# Fitting a nanobody to the thioesterase YigI

The target is YigI, a medium/long-chain acyl-CoA thioesterase from Halodesulfovibrio, and the sequence used here may be one domain of it. The site combines a helix near the N-terminus, a nearby strand and the adjoining loops, where acidic side chains mix with hydrophobic ones. The binder is a 115-residue nanobody.

Target sequence: MKDIHHELIDFIESGSPFHRFLNIQVIDAKPGFIKLRLPYKEQFGGNMERGILHGGISSMFVDIVAASTLWTHLGPEDKTATIDLRVDYQRPAMLEDLIGEGEVRMLGNSIANVHVRLYSASTPDTVQAEGRAVFHIKRKK

Starting nanobody: EVQLVESGGGLVQAGESLRLSCAASGSTLSDVPAGWYRQPPGKQREGVAAILISGSTQYAESVKGRFAISKANAKNTVYLQMNSLRPEDTAVYYCKVNKGGNRYWGQGTQVTVSS

Modelled complex:
């Protein structure tokens, strides 16, 4: 298994205007695995009376974590497209930083399957949501 | 805001070692990933090494086994130990920190490796 591309972390954190807006932080990364932090912003609130994030934040973050996980296996000239994204919400995400961990479950030449679990930073043992993403990969020779 | 100052560059002969330092102010390096980049003469800036918040490190293939990145949190400083230097390592070396979705760069330090 190849090592991660040495500029991948910078690409994830600063290569996308959306990721810069979100202040995405890479906590750890290795082939087939990534751990990201989404720092809390007041604009992410959903039900402020119950103190929980908007559910769309969780699904958006699953997508980011899953794609970033796949990129631990890819080079800068490879291309991907999301084929399927499913999110299983299990508990409310609290108004705090959200942590996402991604793991590649299947990696073929053209197709990959990535699993994601989300949890609030203060309660790492309580899974808030799980995700599954399927990607098409077009590799540059 | 975040300010980075590189030091430790210079002129050395092939096979020798140098240690670059990057002192940070305006941010605590323990909370952010940091890295070293270099710009060879007439070429684009390229990544050399990175150290993650977890402490994990990553290297460009051309420097693996010869260069080592580290942090000293007590000194808020990132280091690049460069061993077995080659003429191809000649470049301006830059420290970089990512914070708040922004990249922060130092002014650079020149490393010249003569044959």
């Amino acid at each position: 298994m190849k090592d991660i591309h040495h500029e991948l972390i910078d690409f994830i954190e600063s290569g996308s205007p959306f990721h810069r807006f979100l202040n995405i932080q890479v906590i750890d990364a290795k082939p087939g695995f990534i751990k990201l932090r989404l720092p809390y912003k007041e604009q992410f609130g959903g039900n402020m009376e119950r103190g929980i994030l908007h559910g769309g934040i969780s699904s958006m973050f699953v997508d980011i974590v899953a794609a970033s996980t796949l990129w631990t296996h890819l080079g800068p000239e490879d291309k991907t497209a999301t084929i399927d994204l499913r999110v299983d919400y299990q508990r409310p995400a609290m108004l705090e930083d959200l942590i996402g961990e991604g793991e590649v479950r299947m990696l073929g030449n053209s197709i990959a399957n990535v699993h994601v679990r989300l949890y609030s930073a203060s309660t790492p043992d309580t899974v808030q949501a799980e995700g599954r993403a399927v990607f098409h990969i077009k590799r540059k020779k | 805001e975040v300010q980075l100052v590189e030091s430790g560059g210079g002129l050395v002969q092939a096979g020798e070692s140098l240690r670059l330092s990057c002192a940070a102010s305006g941010s605590t390096l323990s909370d952010v990933p940091a890295g070293w980049y270099r710009q060879p003469p007439g070429k684009q800036r390229e990544g050399v090494a990175a150290i993650l918040i977890s402490g994990s490190t990553q290297y460009a293939e051309s420097v693996k086994g010869r260069f080592a990145i580290s942090k000293a949190n007590a000194k808020n400083t990132v280091y690049l130990q460069m061993n077995s230097l080659r003429p191809e390592d000649t470049a301006v070396y830059y420290c970089k920190v990512n914070k708040g979705g922004n990249r922060y760069w130092g002014q650079g330090t020149q490393v010249t490796v003569s044959s």

Residues are numbered sequentially along each chain, not by an antibody scheme. All structures and binding effects here are computed estimates that experiments would need to confirm.

At the start, the nanobody's second binding loop, CDR2, lies against the target's strand at Ile27 and Asp28. CDR1 touches the target's helix at Ile9, and CDR3 meets it at Asp10, Glu13 and Ser14. Each nanobody mutant is made from, and compared with, the best design so far.

## The edges of the interface

Q: Do Thr28 to Asn and Gln58 to His together raise predicted binding?

A: They do, and both are carried forward. Binder position 28 has no steady target contact before or after, and His58 rests against the target's Ile4 and His6, as glutamine did. Elsewhere, binder Tyr37 gains contact with target Glu7, while binder Ala60 leaves target His6 and hydrogen bonds to target Asn23 and Ser14 disappear. These exchanges don't clearly explain the gain, and neither mutation can take the credit alone.

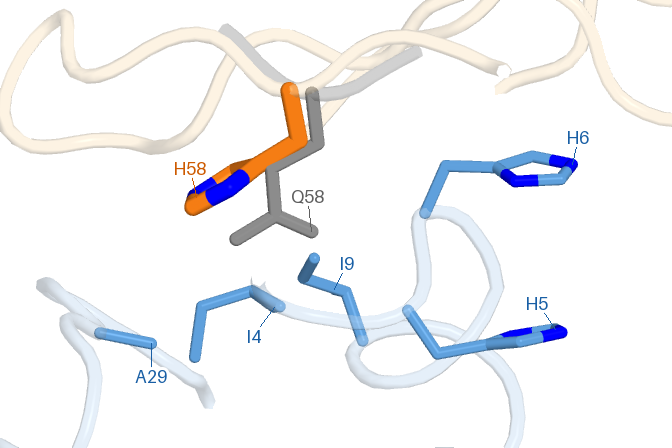
Gln58 to His, with the old side chain gray, the new one orange, and target residues including Ile4, His6 and Ala29 blue. The close-ups each come from a single predicted structure, whose polar contacts are dashed; the discussion ignores those that don't recur across predictions.

Q: Will Lys99 to Gln let the binder engage the target more strongly?

A: No, about as strongly in the prediction, so lysine stays. Neither side chain holds a steady target contact from this CDR3 position. Binder Tyr37 and Gly47 lose their contacts with target Glu7, at no evident cost.

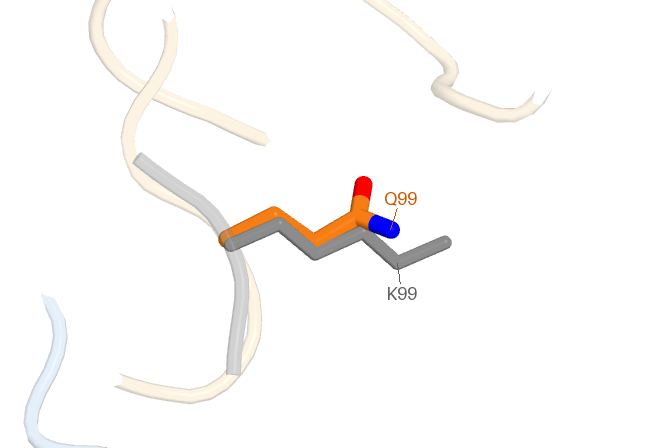
Lys99 to Gln, with no target residue close enough to draw.

## CDR2 and the target's strand

Q: True or false: Ser54 to Gly with Lys96 to Arg would favor binding.

A: False; the pair is predicted to disfavor it greatly and is dropped. Binder Ser54 pairs backbone to backbone with target Ile27 and hydrogen-bonds to target Asp28, while binder Lys96 forms a salt bridge with target Asp10. The mutant cannot be placed reliably on the target. Glycine removes a hydroxyl and adds flexibility, and arginine keeps the charge but changes its shape, so either could be responsible.

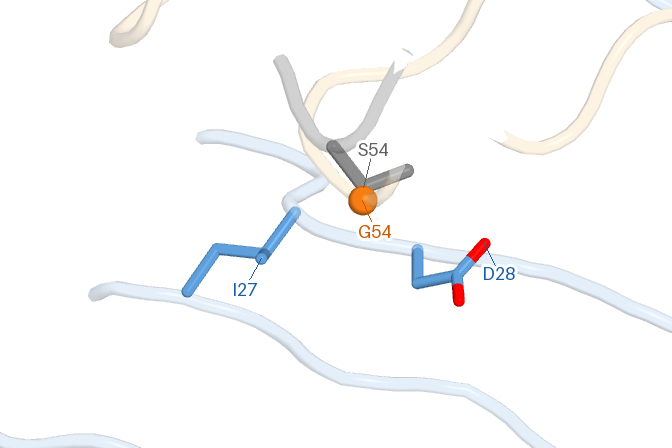
Ser54 to Gly beside target Ile27 and Asp28.

Q: Is Ser56 to Val favorable or unfavorable for binding?

A: Unfavorable, by prediction, so serine stays. Its hydroxyl hydrogen-bonds to the target's Asp28. No dependable pose emerges for the mutant, but valine cannot make that bond and would probably put a greasy group beside the charge.

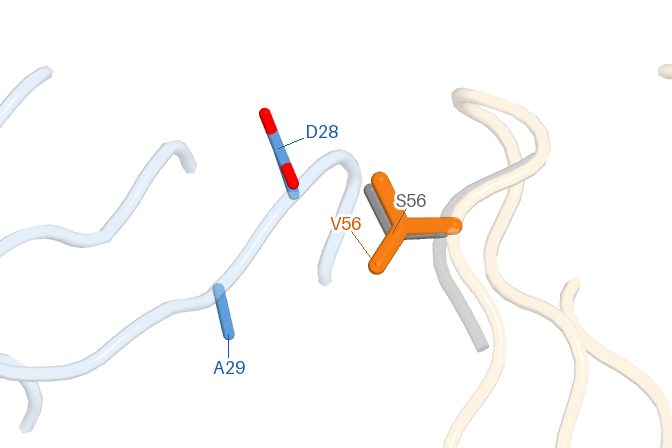
Ser56 to Val near target Asp28 and Ala29.

Q: What does Ile53 to Val do to the interaction?

A: It loosens the modelled interaction greatly and is not kept. Binder Ile53 sits against target Ile27, and with valine the nanobody's placement becomes uncertain. Valine is only one carbon smaller, which suggests that this contact depends on isoleucine's reach.

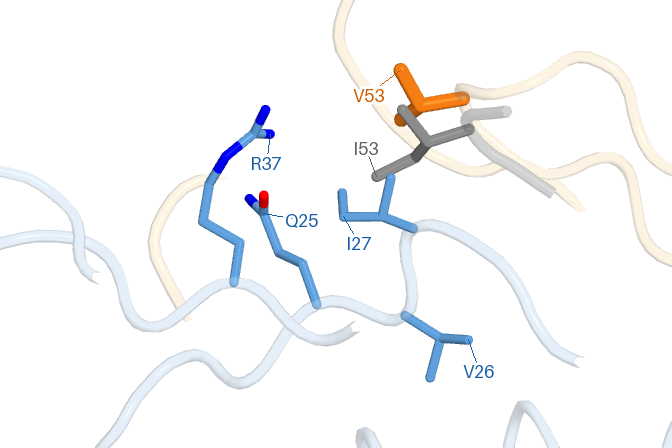
Ile53 to Val with target Gln25, Val26, Ile27 and Arg37.

Q: Is the Ser54 to Asp mutant an improvement?

A: No, it is a large predicted regression, and serine stays. Serine's bonds to target Ile27 and Asp28 give way to a pose too uncertain to read. A likely cause is repulsion between the new carboxylate and the target's Asp28.

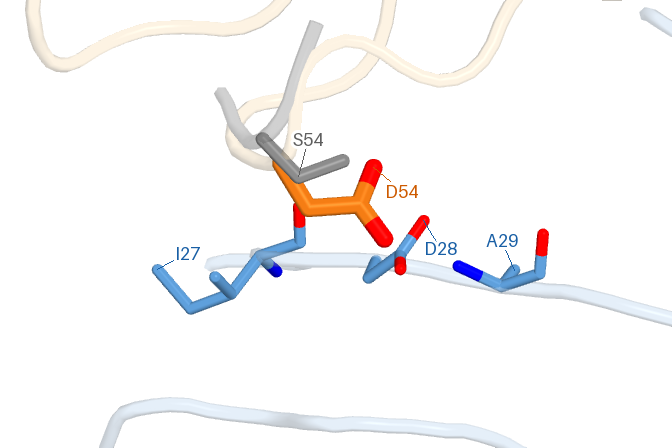
Ser54 to Asp, laid onto the earlier design's pose, with target Ile27, Asp28 and Ala29.

## CDR3 and the target's helix

Q: Does Asn98 to His raise binding?

A: It doesn't; it lowers predicted binding and is dropped. Asparagine hydrogen-bonds to target Asp10, whereas histidine bonds to and presses against both Asp10 and Glu13. Binder Gly101 also gains a bond to target Asn23, but binder Tyr37 and Arg103 lose packing against target Glu7 and Asp10, respectively. The larger ring may gain its contacts at its neighbors' expense.

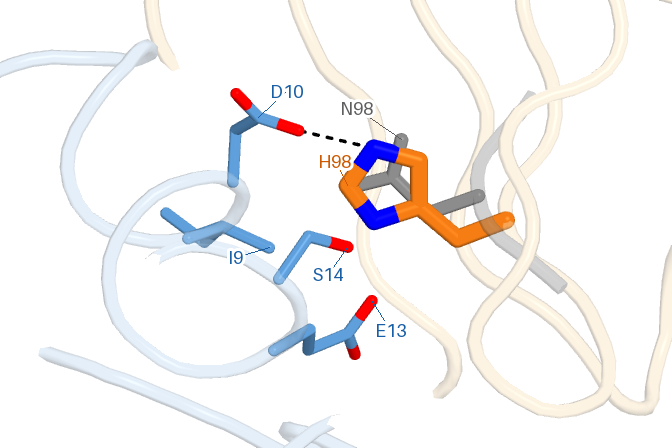
Asn98 to His among target Ile9, Asp10, Glu13 and Ser14.

Q: Will Gly101 to Arg let the binder engage more strongly?

A: No, less strongly in the model, so glycine stays. Glycine only grazes the target, while arginine lies against the target's Arg20, bringing like charges together. Farther away, the binder loses contacts with target Asp3, His6 and Glu7, hinting that the bulky side chain shifts the whole nanobody.

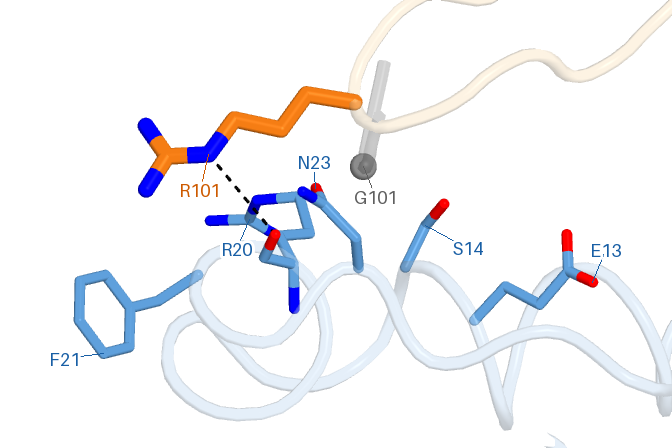
Gly101 to Arg near target Glu13, Ser14, Arg20 and Asn23.

## Along CDR2

Q: True or false: His58 to Met would favor binding.

A: False; predicted binding is essentially unaffected, and histidine stays. Methionine keeps the packing against target Ile4 and His6 and also reaches Ile9. Binder Ala60 regains target His6 while binder Tyr37 loses target Glu7. The extra hydrophobic contact brings no clear net benefit.

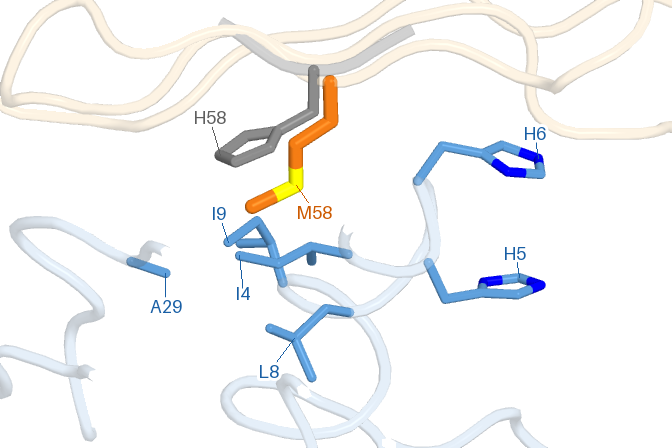
His58 to Met with target Ile4, His6, Ile9 and Ala29.

Q: Is Ser54 to Asn with Ser56 to Gly favorable or unfavorable?

A: Unfavorable, as computed, and both serines stay. Each hydrogen-bonds to the target's Asp28, and without them no trustworthy pose is found. The two effects cannot be separated, but the result fits the idea that this aspartate is best met by small hydroxyl groups.

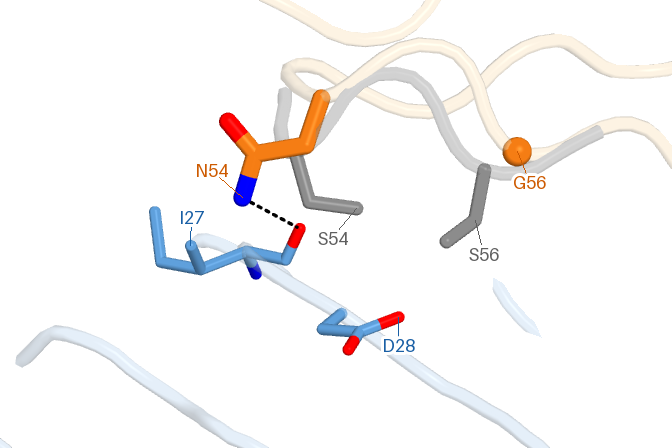
Ser54 to Asn and Ser56 to Gly beside target Ile27 and Asp28.

## CDR1 and the surrounding contacts

Q: What does Pro33 to Tyr do to the interaction?

A: It tightens the predicted interaction greatly, making this the best design so far. Proline touches target Ile9 and Glu13, whereas tyrosine lies against Ile9 and Asp10, plausibly covering the helix better with its broad ring. Binder Asp31 gains a backbone hydrogen bond to target Gln25, binder His58 bonds to target Asp3, and binder Ala60 meets target His6. The gain comes even though binder Tyr37 leaves target Glu7 and binder Arg103 loses its packing and salt bridge with target Asp10.

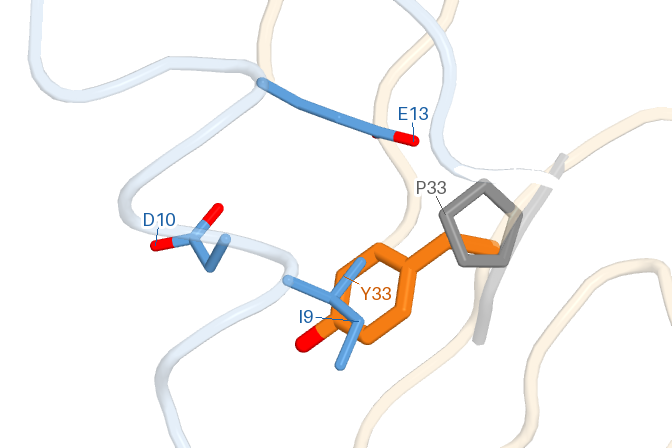
Pro33 to Tyr with target Ile9, Asp10 and Glu13.

Q: Does Asp31 to Gly with Tyr59 to Leu represent an improvement?

A: No, a predicted regression, and neither is kept. Binder position 31 loses its backbone bond to target Gln25, perhaps because glycine makes the loop more mobile. Position 59 only brushes target His6 either way, and binder Gly100 loses its bond to target Asn23. Either mutation could contribute.

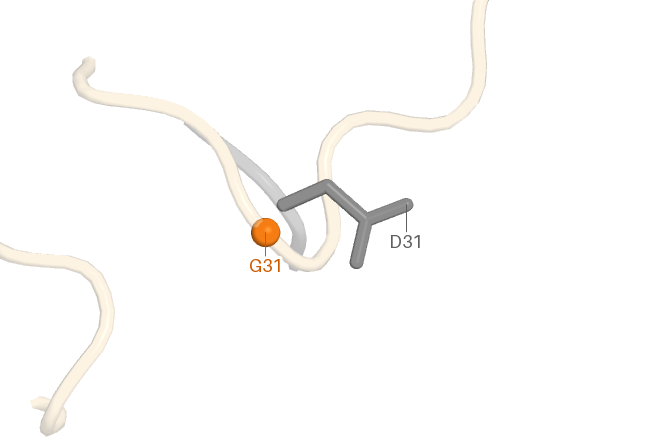
Asp31 to Gly, with no target residue near enough to show.

## CDR3 and CDR2 at the rim

Q: Does Gly100 to Ala raise binding?

A: It doesn't; computed binding is flat, and glycine stays. Glycine's backbone hydrogen-bonds to target Asn23, which alanine merely skims. That bond appears to be worth little by itself.

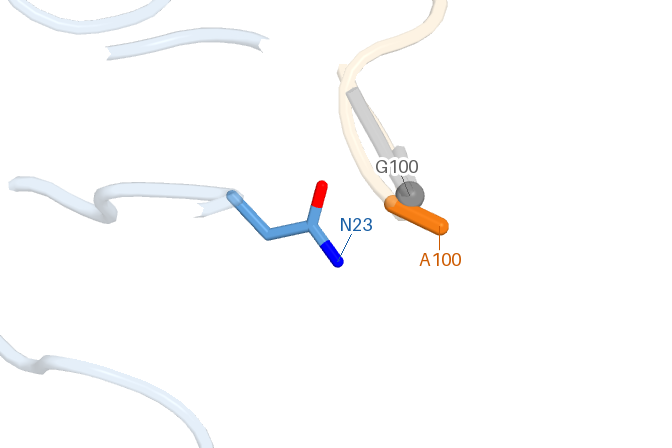
Gly100 to Ala beside target Asn23.

Q: Will Tyr59 to Leu with Arg103 to Gln let the binder engage more strongly?

A: No, it is expected to engage less strongly, so both are dropped. Arginine rests on target Ser14, though near the like charge of target Arg20, while glutamine hardly reaches Ser14 or Asp10. Leucine gives up tyrosine's faint touch on target His6. Binder Gly47 also loses its backbone bonds to target His6 and Glu7, and binder Tyr33 leaves Asp10. These wider losses may explain the decline, without showing which mutation causes it.

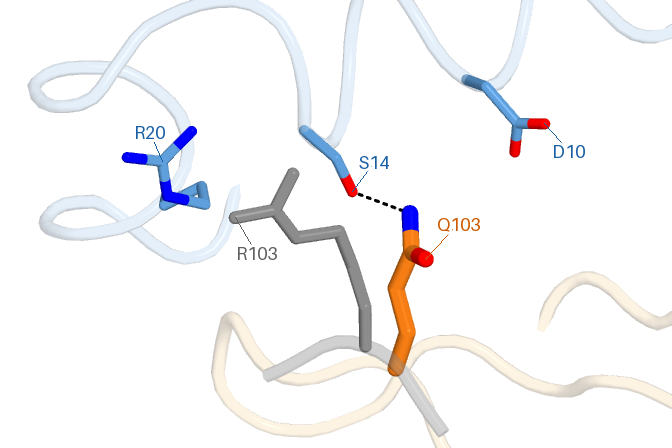
Arg103 to Gln with target Asp10, Ser14 and Arg20.

Q: True or false: Ile53 to Arg with Thr57 to Gly would favor binding.

A: False; the model disfavors the pair, and it is not kept. Arginine retains isoleucine's contact with target Ile27 and adds a salt bridge to Glu13, packing on Gln25 and a bond to the Val26 backbone, but it approaches the target's positive Arg37. Glycine loses threonine's slight touch on target Asp3. Binder Asp31, Ser56 and His58 lose hydrogen bonds to target Gln25, Asp28 and Ala29, respectively. Repulsion or a loosened CDR2 could outweigh the new contacts.

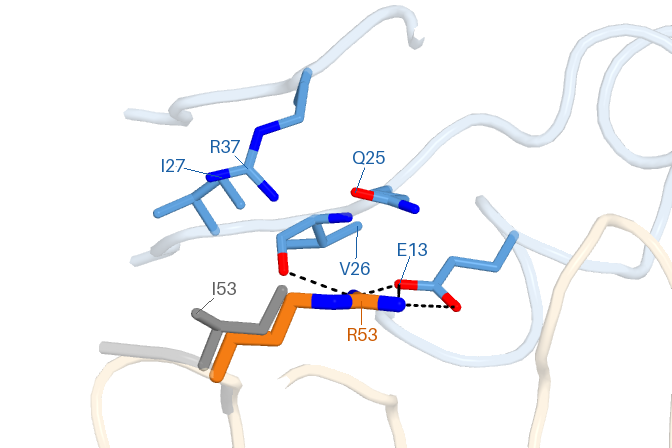
Ile53 to Arg among target Glu13, Gln25, Val26, Ile27 and Arg37.

## The helix face and its margins

Q: Is Tyr33 to Phe favorable or unfavorable?

A: Neither; it looks neutral in the prediction, and tyrosine stays. Both rings lie against target Ile9 and Asp10. Since phenylalanine lacks only the hydroxyl, the advantage over proline probably comes from the aromatic ring.

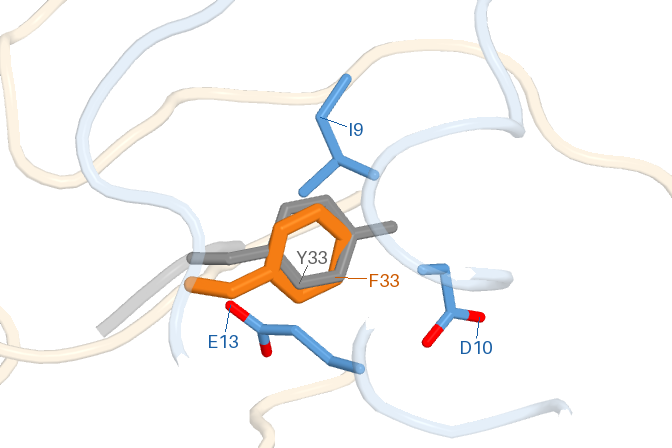
Tyr33 to Phe with target Ile9, Asp10 and Glu13.

Q: What does Tyr59 to Asp do to the interaction?

A: Nothing notable; the modelled interaction holds, and tyrosine stays. Both residues make only glancing contact with target His6. This tolerance points toward Asp31 to Gly and Arg103 to Gln as the costly halves of the earlier pairs, although leucine at position 59 is untested alone.

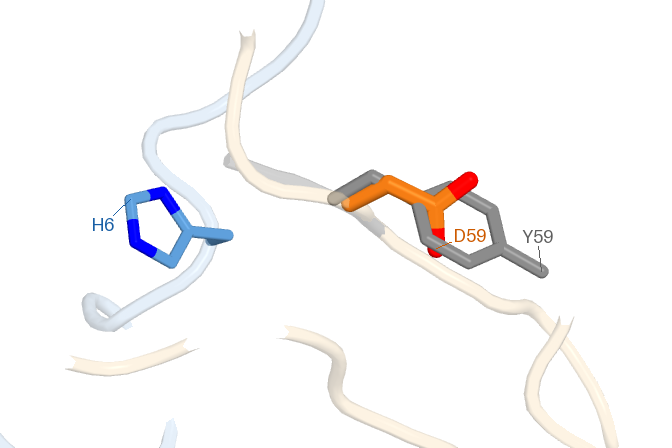
Tyr59 to Asp near target His6.

Q: Is Lys99 to Gln an improvement now that the binder carries Tyr33?

A: Yes, a predicted improvement, and it is carried forward. Lysine and glutamine both scarcely reach target Asn23, but binder Arg103 recovers its salt bridge with target Asp10. The benefit may therefore be indirect. That would fit the earlier neutral result, when the bridge was already present.

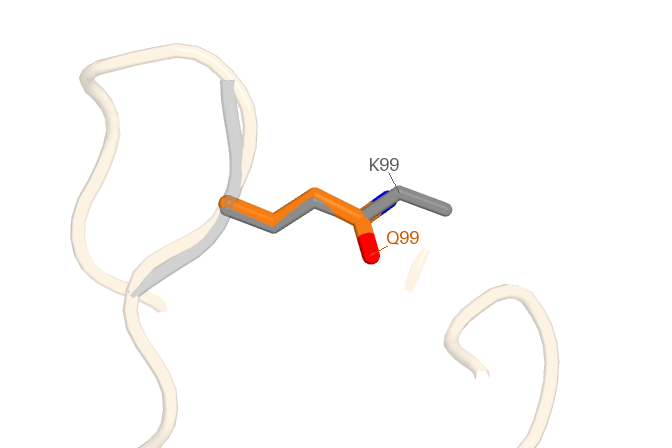
Lys99 to Gln, with no target residue within drawing distance.

## The whole interface

The best design overall carries Thr28 to Asn, Pro33 to Tyr, Gln58 to His and Lys99 to Gln. It is predicted to bind far better than the starting nanobody, and its interface is modelled with confidence.

Final nanobody: EVQLVESGGGLVQAGESLRLSCAASGSNLSDVYAGWYRQPPGKQREGVAAILISGSTHYAESVKGRFAISKANAKNTVYLQMNSLRPEDTAVYYCKVNQGGNRYWGQGTQVTVSS

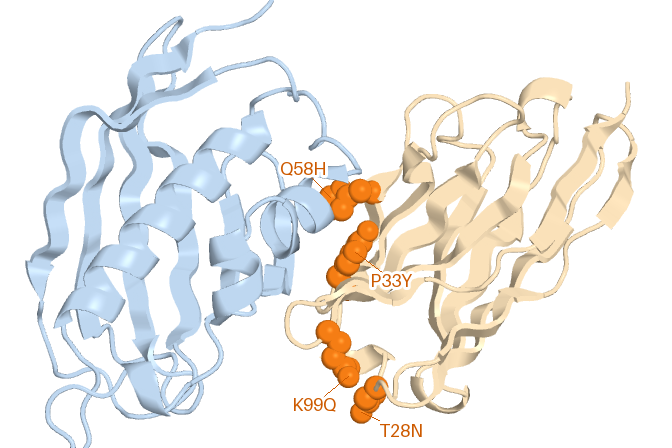
The final complex, with the target pale blue, the binder pale orange and the side chains that differ from the start as orange spheres.

## What YigI wants from a binder

On the target's helix, the predictions favor an aromatic ring at binder position 33, either tyrosine or phenylalanine, against Ile9 and Asp10. Binder Lys96 and Arg103 pair their positive charges with target Asp10, and the compact Asn98 hydrogen-bonds to target Asp10 and Glu13. With Tyr33 present, glutamine is favored over lysine at binder position 99.

On the strand, they favor binder Ile53 against target Ile27, with neighboring Leu52 adding hydrophobic packing, and small hydroxyls at binder positions 54 and 56 for target Asp28. Histidine and methionine serve about equally at binder position 58, against target Ile4 and His6. Binder position 59 tolerates aspartate, and position 100 tolerates alanine.

The predictions argue against shortening binder Ile53, placing an acidic or greasy side chain where the serines meet target Asp28, and introducing histidine at binder position 98 or arginine at 101. Binder Asp31 and Arg103 also look worth keeping, though that evidence comes from paired mutations. Added contacts at one residue do not reliably improve predicted binding, so judge each mutation by what happens across the whole interface.